Q: The target is an antibiotic biosynthesis monooxygenase from Pseudomonadota: MEALTIMAYVRAQQGQSLHLGRALIELVEPSRAEEGCQAFDVHQSLDDQDLWVIVERWRNEDDLQAHFRQPHMQHFIDRLPELVHGVFDLYHYQMMSTPAQSSGAQHDTSRSPARPSVAERLDWINVTPFRHLLGKAC

The starting design is a 92-residue minibinder: MELTAEEIKRLSRTYREQFKILLPWLERKQEEGVDKDDIIKRLEKWLNSMSLNKRLDSFFNDFQSVLRTISGASLAEEFEEFFRALYKELSR

Here is the predicted structure of the unmutated complex.
Amino acid sequence: MEALTIMAYVRAQQGQSLHLGRALIELVEPSRAEEGCQAFDVHQSLDDQDLWVIVERWRNEDDLQAHFRQPHMQHFIDRLPELVHGVFDLYHYQMMSTPAQSSGAQHDTSRSPARPSVAERLDWINVTPFRHLLGKAC
Amino acid sequence: MELTAEEIKRLSRTYREQFKILLPWLERKQEEGVDKDDIIKRLEKWLNSMSLNKRLDSFFNDFQSVLRTISGASLAEEFEEFFRALYKELSR
């Protein structure tokens, strides 16, 4: 099983934390309605009011990539340069404990949607040029 | 000699994630028939946010100039070529 946990850290532009928070909360219901979404929860840091994290769970990487194509995500991405300071960055985790709401989960579900893999289109980006850095002389 | 191996690893991961976010957005905007000039304006704002190291500033500036002169080519294809070139520059 390759269920995927995402920690998406975003920092608001100066003065934009309320607007960023509102935009993030607008994503919750449409994102939770996506077939591959298992959790989508927006958090504001108690230590730094400009820092936000979305804690997400997705059935697999392909469903996460499909999420970025959804209209609600497209509209949010349109607004990022005005709302977000720096970049919108995602950290990928595998959940090692059982989810708290795990009763009734199907263990043998083998059905997968037949969709073009975004990962295949990104294979060249995963071939890291860092092997070439090992040969660089300073 | 301004980037360590750890900095290159961190930058490459960060740019990979940005590319994964932006490529579907760009492809969708093209599918919806959004005006190319509007797409380019948005991309330029995003590219300014992605210039995370001064060594790369001219590289990002050059790409913004290419965006303004593109004719006949898909924006998504040019964006992909830009990220390929960016990873090559990081490997120097």
């Amino acid at each position: 099983m390759e269920a995927l946990t995402i920690m998406a850290y975003v920092r608001a532009q100066q003065g934009q934390s309320l607007h960023l928070g509102r935009a993030l909360i607008e994503l919750v219901e449409p994102s939770r309605a996506e077939e591959g979404c298992q959790a989508f929860d927006v958090h504001q840091s108690l230590d730094d009011q400009d820092l936000w994290v979305i804690v997400e769970r997705w059935r697999n990487e392909d469903d996460l990539q499909a999420h970025f194509r959804q209209p609600h995500m497209q509209h949010f991405i349109d607004r990022l340069p005005e709302l977000v300071h720096g970049v919108f960055d995602l950290y990928h985790y595998q959940m090692m404990s059982t989810p708290a709401q795990s009763s009734g989960a199907q263990h043998d579900t083998s059905r997968s949607p037949a969709r073009p893999s975004v990962a295949e289109r990104l294979d060249w980006i995963n071939v890291t040029p860092f092997r070439h850095l090992l040969g660089k002389a300073c | 000699m301004e980037l360590t191996a750890e900095e290159i690893k961190r930058l490459s991961r960060t740019y990979r994630e940005q590319f994964k976010i932006l490529l579907p957005w760009l492809e969708r905007k093209q599918e919806e028939g959004v005006d190319k000039d509007d797409i380019i304006k948005r991309l330029e704002k995003w590219l300014n946010s992605m210039s995370l190291n001064k060594r790369l500033d001219s590289f990002f500036n050059d790409f913004q100039s290419v965006l303004r002169t593109i004719s006949g080519a898909s924006l998504a294809e040019e964006f992909e070529e830009f990220f390929r070139a960016l990873y090559k520059e990081l490997s120097r």

Where do they meet?

A: The structures and binding changes discussed here are all computed predictions, not observations. Binder helix 1 supplies most of the interface, setting Ile21 against a hydrophobic patch formed by target Phe68, Ile77, Phe88 and Leu90. Around it, target Glu61, Arg69, Asp78 and Asp89 form salt bridges with the binder. Binder helix 2 lies by target Pro81, and helix 4 reaches target Trp124. Each mutant is compared with the parent sequence, meaning the best design so far.

Q: What happens with S49I, R55K and E89P?

A: Predicted affinity decreases sharply. Binder Ser49 rests against target Gly86 in the parent, while the other two positions have no stable contact. The mutant cannot be placed reliably. Isoleucine may crowd the target loop, or proline may disrupt binder helix 4.

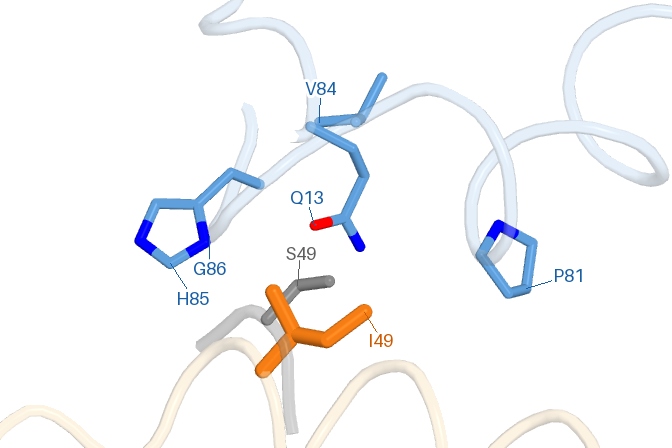
S49I near target Pro81, His85 and Gly86, with the old side chain gray, the new one orange and target residues blue. Throughout, dashed lines are the polar contacts of just the one model drawn; the discussion ignores those that don't recur across predictions.

Q: And I8S, E17N and F19R?

A: These are predicted to be damaging. Binder Asn17 gains a hydrogen bond to the target's Leu90 backbone, but Arg19 loses the phenylalanine's packing against target Leu122, Trp124 and Ile125. A charged side chain probably suits that greasy surface poorly. Binder position 8 stays out of contact.

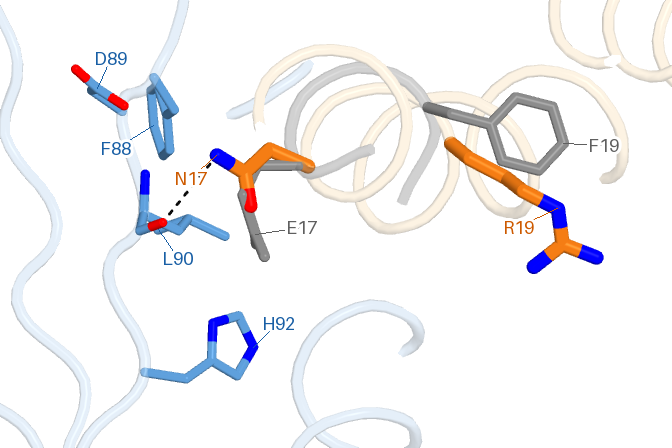
E17N and F19R, with target Phe88, Asp89, Leu90 and His92.

Q: What about R13Y, Q18E and E80Q?

A: Predicted affinity drops steeply. In the parent, binder Arg13 pairs with target Asp89, while binder Gln18 and Glu80 hydrogen-bond to the target's Phe88 backbone and Trp124, respectively. No dependable complex emerges to show which of these survive.

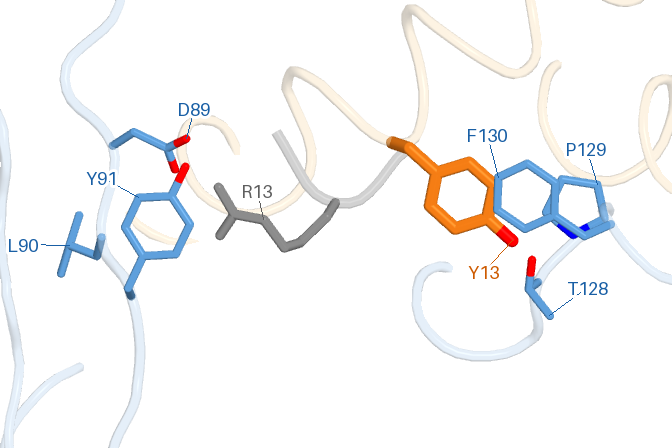
R13Y beside target Asp89, Leu90 and Tyr91.

Q: How do R13N, F19R and E27Y fare?

A: The mutant is predicted to be damaging. None of the new side chains holds a contact, so the binder gives up its Phe19 packing and the salt bridges from Arg13 to target Asp89 and from Glu27 to target Arg69 and Arg121.

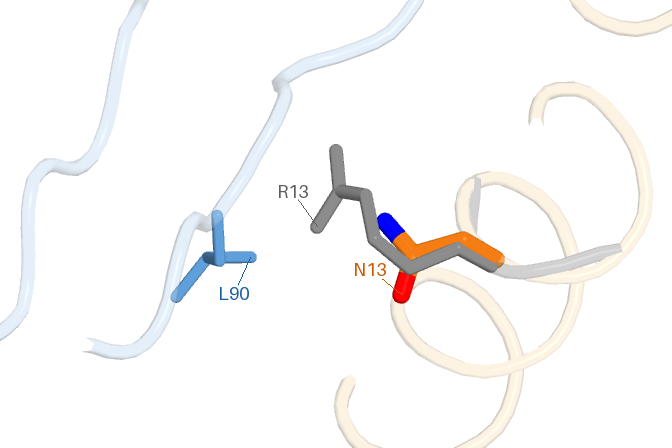
R13N with target Leu90.

Q: What do L23M, F83Y and E89K do?

A: Predicted affinity decreases. Binder Leu23 and Phe83 only graze the target, and none of the replacements engages it. The binder shifts and its Arg13 loses a hydrogen bond to target Tyr91, but contacts at the changed positions explain little.

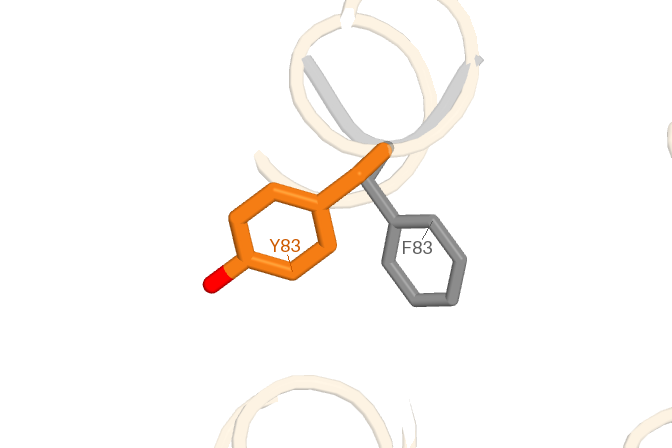
F83Y, with no target residue near enough to draw.

Q: And R13F, E17Q and I21L?

A: Together they are predicted to be damaging. Binder Phe13 still lies against target Tyr91 but cannot make arginine's salt bridge or hydrogen bonds, a plausible cost. Binder Leu21 loses target Leu90, which binder Gln17 now contacts.

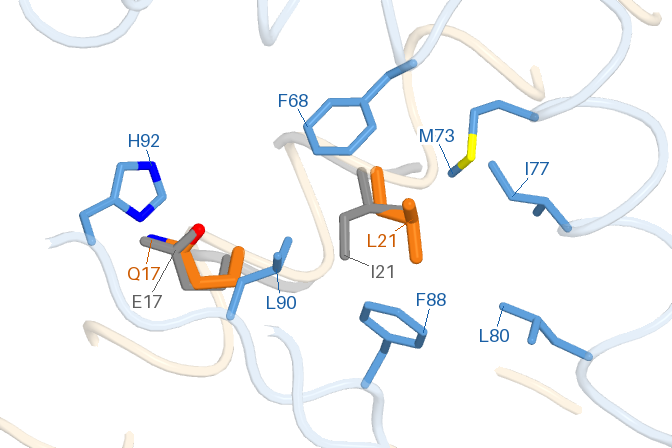
I21L and E17Q among target Phe68, Ile77, Phe88 and Leu90.

Q: What comes of R16Y, W25N and S91L?

A: A large decrease in predicted affinity, with no reliable placement. The parent's Trp25 covers target Gln74 and Ile77 and hydrogen-bonds to Asp78; asparagine may be too small for that job. Binder Arg16, which touches target Ile125, is also replaced, so the blame is uncertain.

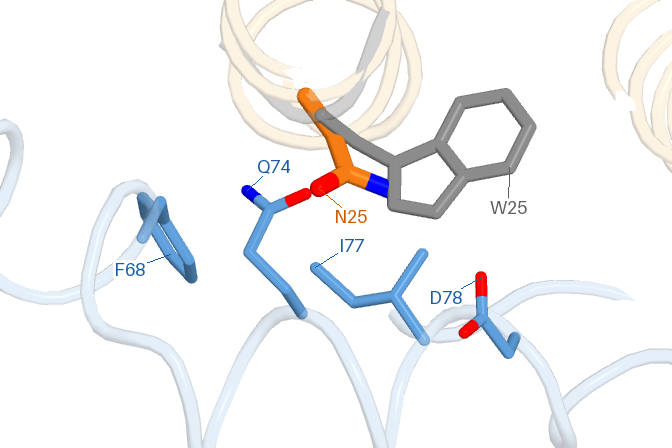
W25N near target Gln74, Ile77 and Asp78.

Q: How about R13K, L22M and E27T?

A: Predicted affinity falls. Binder Lys13 keeps the salt bridge to target Asp89 but not the hydrogen bond to Tyr91, and binder Met22 skims target Ile77 as leucine does. Binder Thr27 lacks glutamate's bridges to target Arg69 and Arg121, so the missing negative charge may matter.

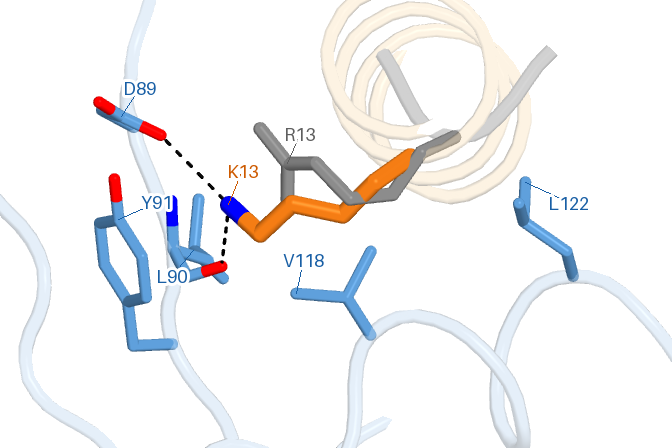
R13K beside target Asp89, Leu90 and Tyr91.

Q: What follows from Q18M, L52Y and E80W?

A: They are predicted to be damaging. Binder Met18 stays against target Val87 but has no amide to bond with the Phe88 backbone, and binder Tyr52 makes less contact with Val87 than leucine does. Binder Trp80 leans on target Arg121, giving up the hydrogen bond to Trp124.

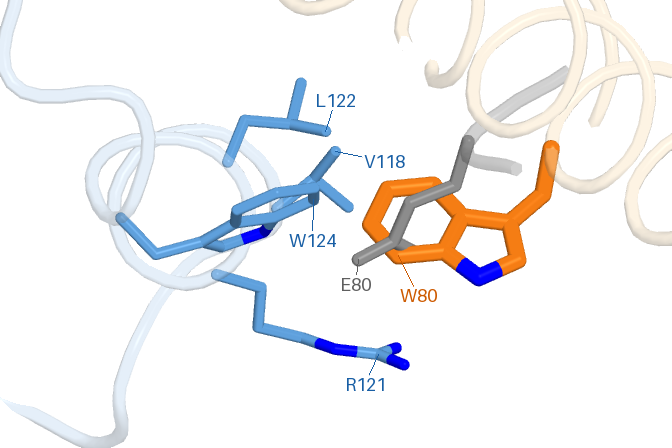
E80W with target Arg121, Leu122 and Trp124.

Q: And S12E, W25Q and S91A?

A: The prediction is severely damaging, and the binding arrangement is unresolved. The binder again loses its Trp25 ring, and a charge replaces its Ser12, which contacts target Phe130. Either could contribute.

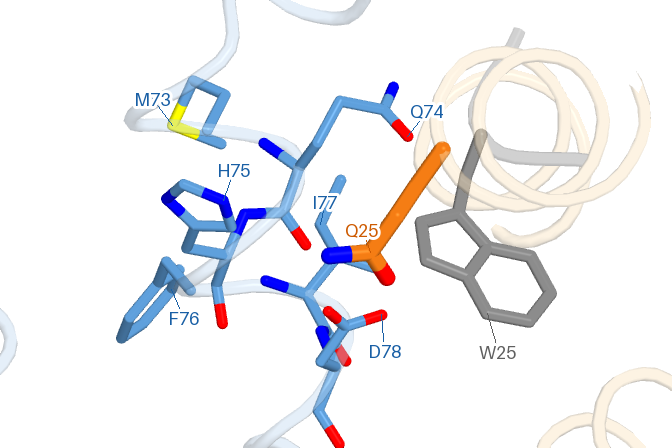
W25Q near target Gln74, Ile77 and Asp78.

Q: What of I8Y, F19S and E27Y?

A: Predicted affinity decreases. Binder Ser19 loses the packing against target Leu122, Trp124 and Ile125, binder Tyr27 loses the salt bridges, and binder Tyr8 adds no contact. Serine is probably too small and polar to stand in for phenylalanine.

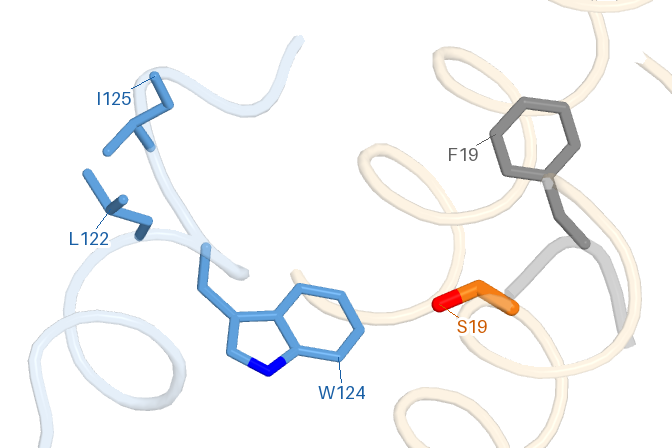
F19S with target Leu122, Trp124 and Ile125.

Q: How does the mutant with R13Y, E80M and S91F do?

A: It is predicted to be damaging. Binder Tyr13 retains contact with target Leu90 and Tyr91 but forfeits the Asp89 salt bridge. Binder Met80 touches target Leu122 and Trp124 without glutamate's hydrogen bond, and binder Phe91 just brushes target Phe130. The added nonpolar contact apparently fails to repay the polar losses.

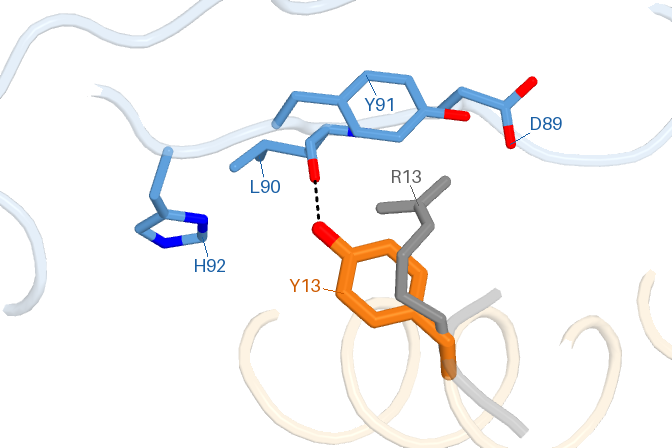
R13Y alongside target Asp89, Leu90, Tyr91 and His92.

Q: What about S12W, P24Q and W25T?

A: Predicted affinity decreases greatly, leaving no trustworthy complex. All three positions touch the target in the parent, including binder Pro24 at target Arg69. The result fits a need for a large ring at binder position 25, though it does not isolate that change.

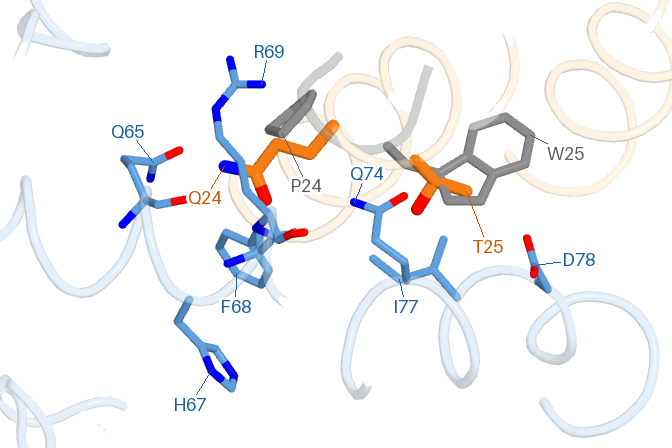
W25T and P24Q near target Phe68, Arg69, Ile77 and Asp78.

Q: And K20Y, I21G and S91V?

A: These are predicted to be highly damaging. The mutant's contacts are uncertain, but tyrosine cannot reproduce the salt bridge from binder Lys20 to target Glu61. Glycine removes the side chain that fills the central hydrophobic patch, and may also loosen the helix.

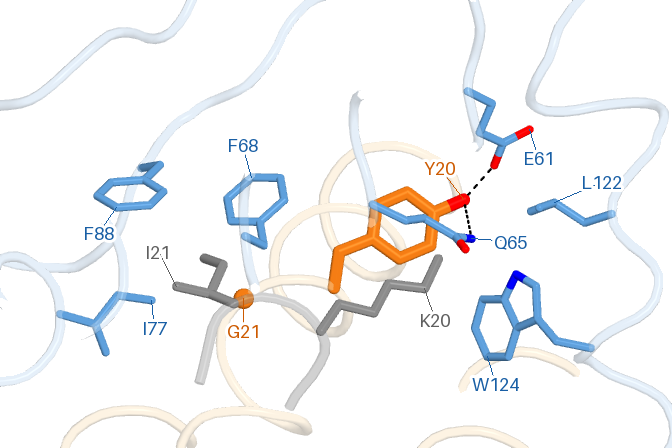
K20Y and I21G with target Glu61, Phe68, Ile77 and Phe88.

Q: What is the effect of I21M, L52Y and R84N?

A: Predicted affinity goes down. Binder Met21 keeps target Phe68, Ile77 and Phe88 but not Leu90. Binder positions 52 and 84 let go of target Val87 and Trp124, respectively, and in the shifted complex binder Lys45 loses its bridge to target Glu82.

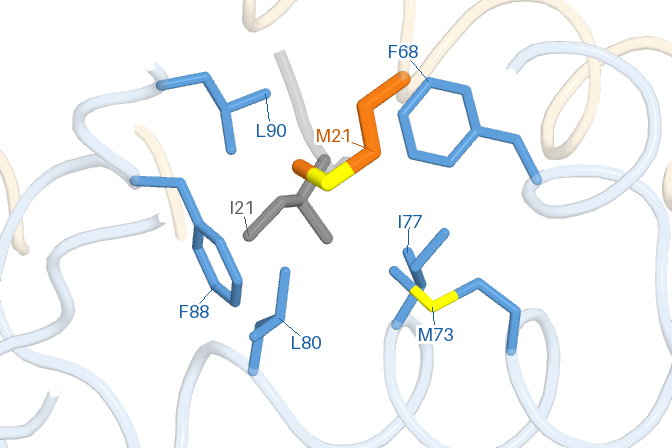
I21M among target Phe68, Ile77, Leu80 and Phe88.

Q: How about E17T, R28V and S49A?

A: This mutant is predicted to be advantageous and becomes the parent sequence. Binder Thr17 nestles against target Asp89 and Leu90, where glutamate hardly makes contact. Binder Val28 keeps target Gln74 and adds Arg69, while binder Ala49 stays on target Gly86. As the binder shifts, its Glu31 pairs with target Arg69 and its Lys20 bonds to target His92, although its Arg13 loses the Asp89 bridge. Removing like charges near target Asp89 and Arg69 may help, but no single change can take the credit.

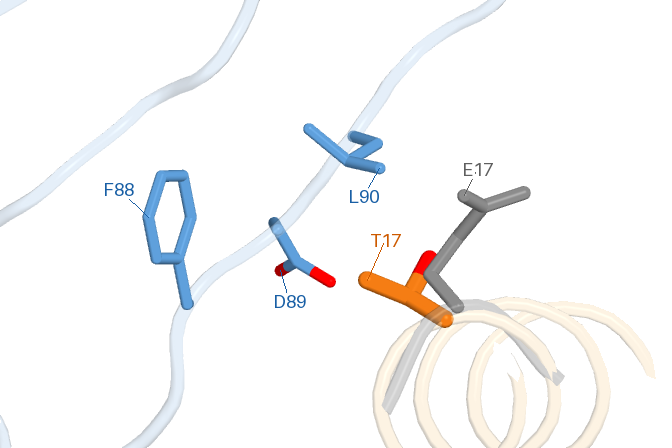
E17T beside target Phe88, Asp89 and Leu90.

Q: On that parent, what do Q18Y, W25H and E80M do?

A: Predicted affinity decreases sharply, with no credible placement. Tyrosine removes the binder Gln18 amide that bonds to the target's Phe88 backbone. Histidine, though aromatic, may be too small and polar to replace binder Trp25 against target Ile77. Binder Glu80 has only a glancing contact in this parent.

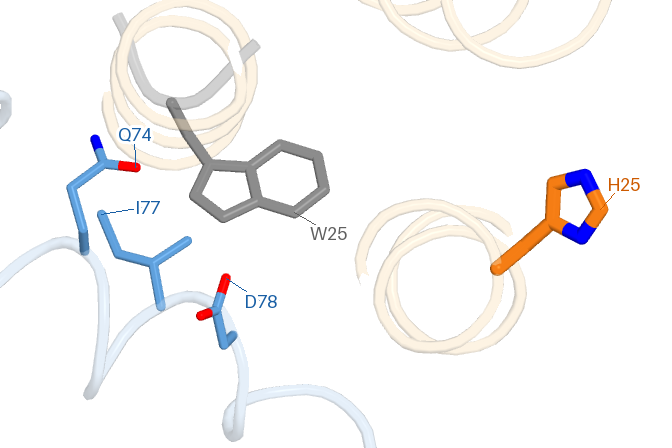
W25H with target Gln74, Ile77 and Asp78.

Q: And I21M, W25Y and K45R?

A: Predicted affinity increases, and all three changes are carried forward. Binder Tyr25 preserves the hydrogen bond to target Asp78 and lies against Gln74, Ile77 and Asp78, suggesting that a large ring with a donor suits this spot. Binder Arg45 adds a hydrogen bond to the target's Pro81 backbone, and binder Arg42 gains a bridge to target Asp78. Binder Met21 trades target Leu90 for Leu80; since I21M also appears in a damaging mutant, its own value is unclear.

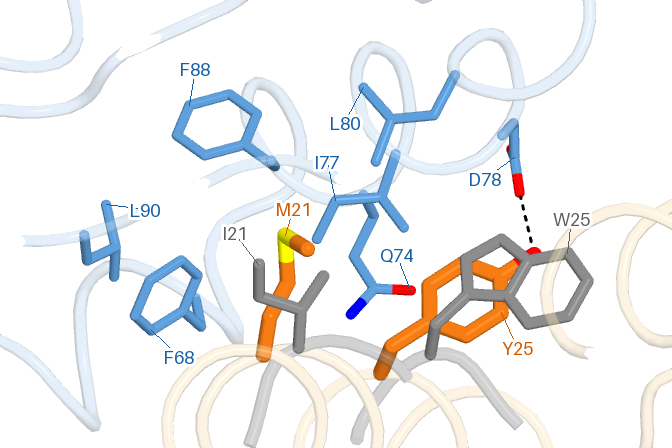
I21M and W25Y with target Phe68, Ile77, Asp78 and Leu80.

Q: What happens with T14S, K41A and S58E?

A: They are predicted to be strongly damaging. Binder Ser14 keeps threonine's hydrogen bond to target Asp89 and adds contact with Val87, while the other two positions remain off the interface. Binder Thr17 and Lys20 lose their hydrogen bonds to target Leu90 and His92 in the shifted complex. These contacts only partly explain so large a drop.

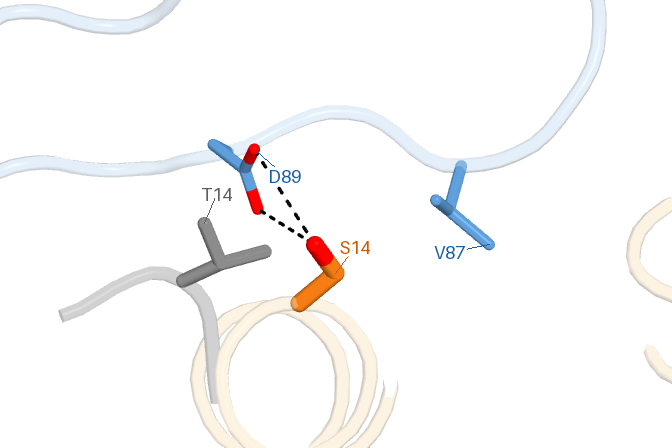
T14S near target Val87 and Asp89.

Q: Which design is best overall?

A: The one carrying E17T, I21M, W25Y, R28V, K45R and S49A, which has a confidently modelled interface and is predicted to be far better than the start: MELTAEEIKRLSRTYRTQFKMLLPYLEVKQEEGVDKDDIIKRLERWLNAMSLNKRLDSFFNDFQSVLRTISGASLAEEFEEFFRALYKELSR

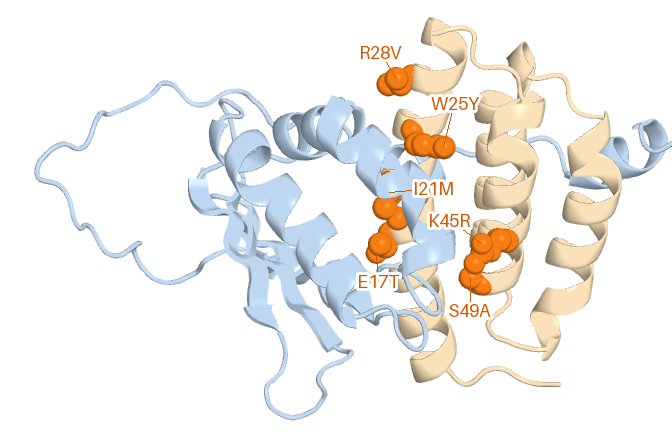
The whole final complex, with the target pale blue, the binder pale orange and side chains that differ from the start as orange spheres.

Q: What does this target want from a binder?

A: The predictions favor a helix with a hydrophobic center and polar edges, though every mutant combines changes, so each preference is an inference. At the center, binder position 21 suits a sizeable nonpolar side chain against target Phe68, Ile77 and Phe88. Binder position 25 suits tyrosine or tryptophan, covering target Ile77 while donating a hydrogen bond to Asp78.

Along the target strand and loop from Val87 to His92, the favored binder residues are hydrogen-bonding ones: Arg13, Thr14, Thr17 and Gln18. Binder Phe19 covers target Leu122, and compact Val28 and Ala49 on the binder fit by target Gln74 and Gly86. Charges are complementary, with binder Lys20 facing target Glu61, binder Glu27 and Glu31 facing target Arg69, and binder Lys29 and Arg42 facing target Asp78.

The predictions argue against glycine at binder position 21, smaller polar residues at 25, polar or charged ones at 19, and trading the salt bridges and hydrogen bonds at 13, 18 and 27 for bulk.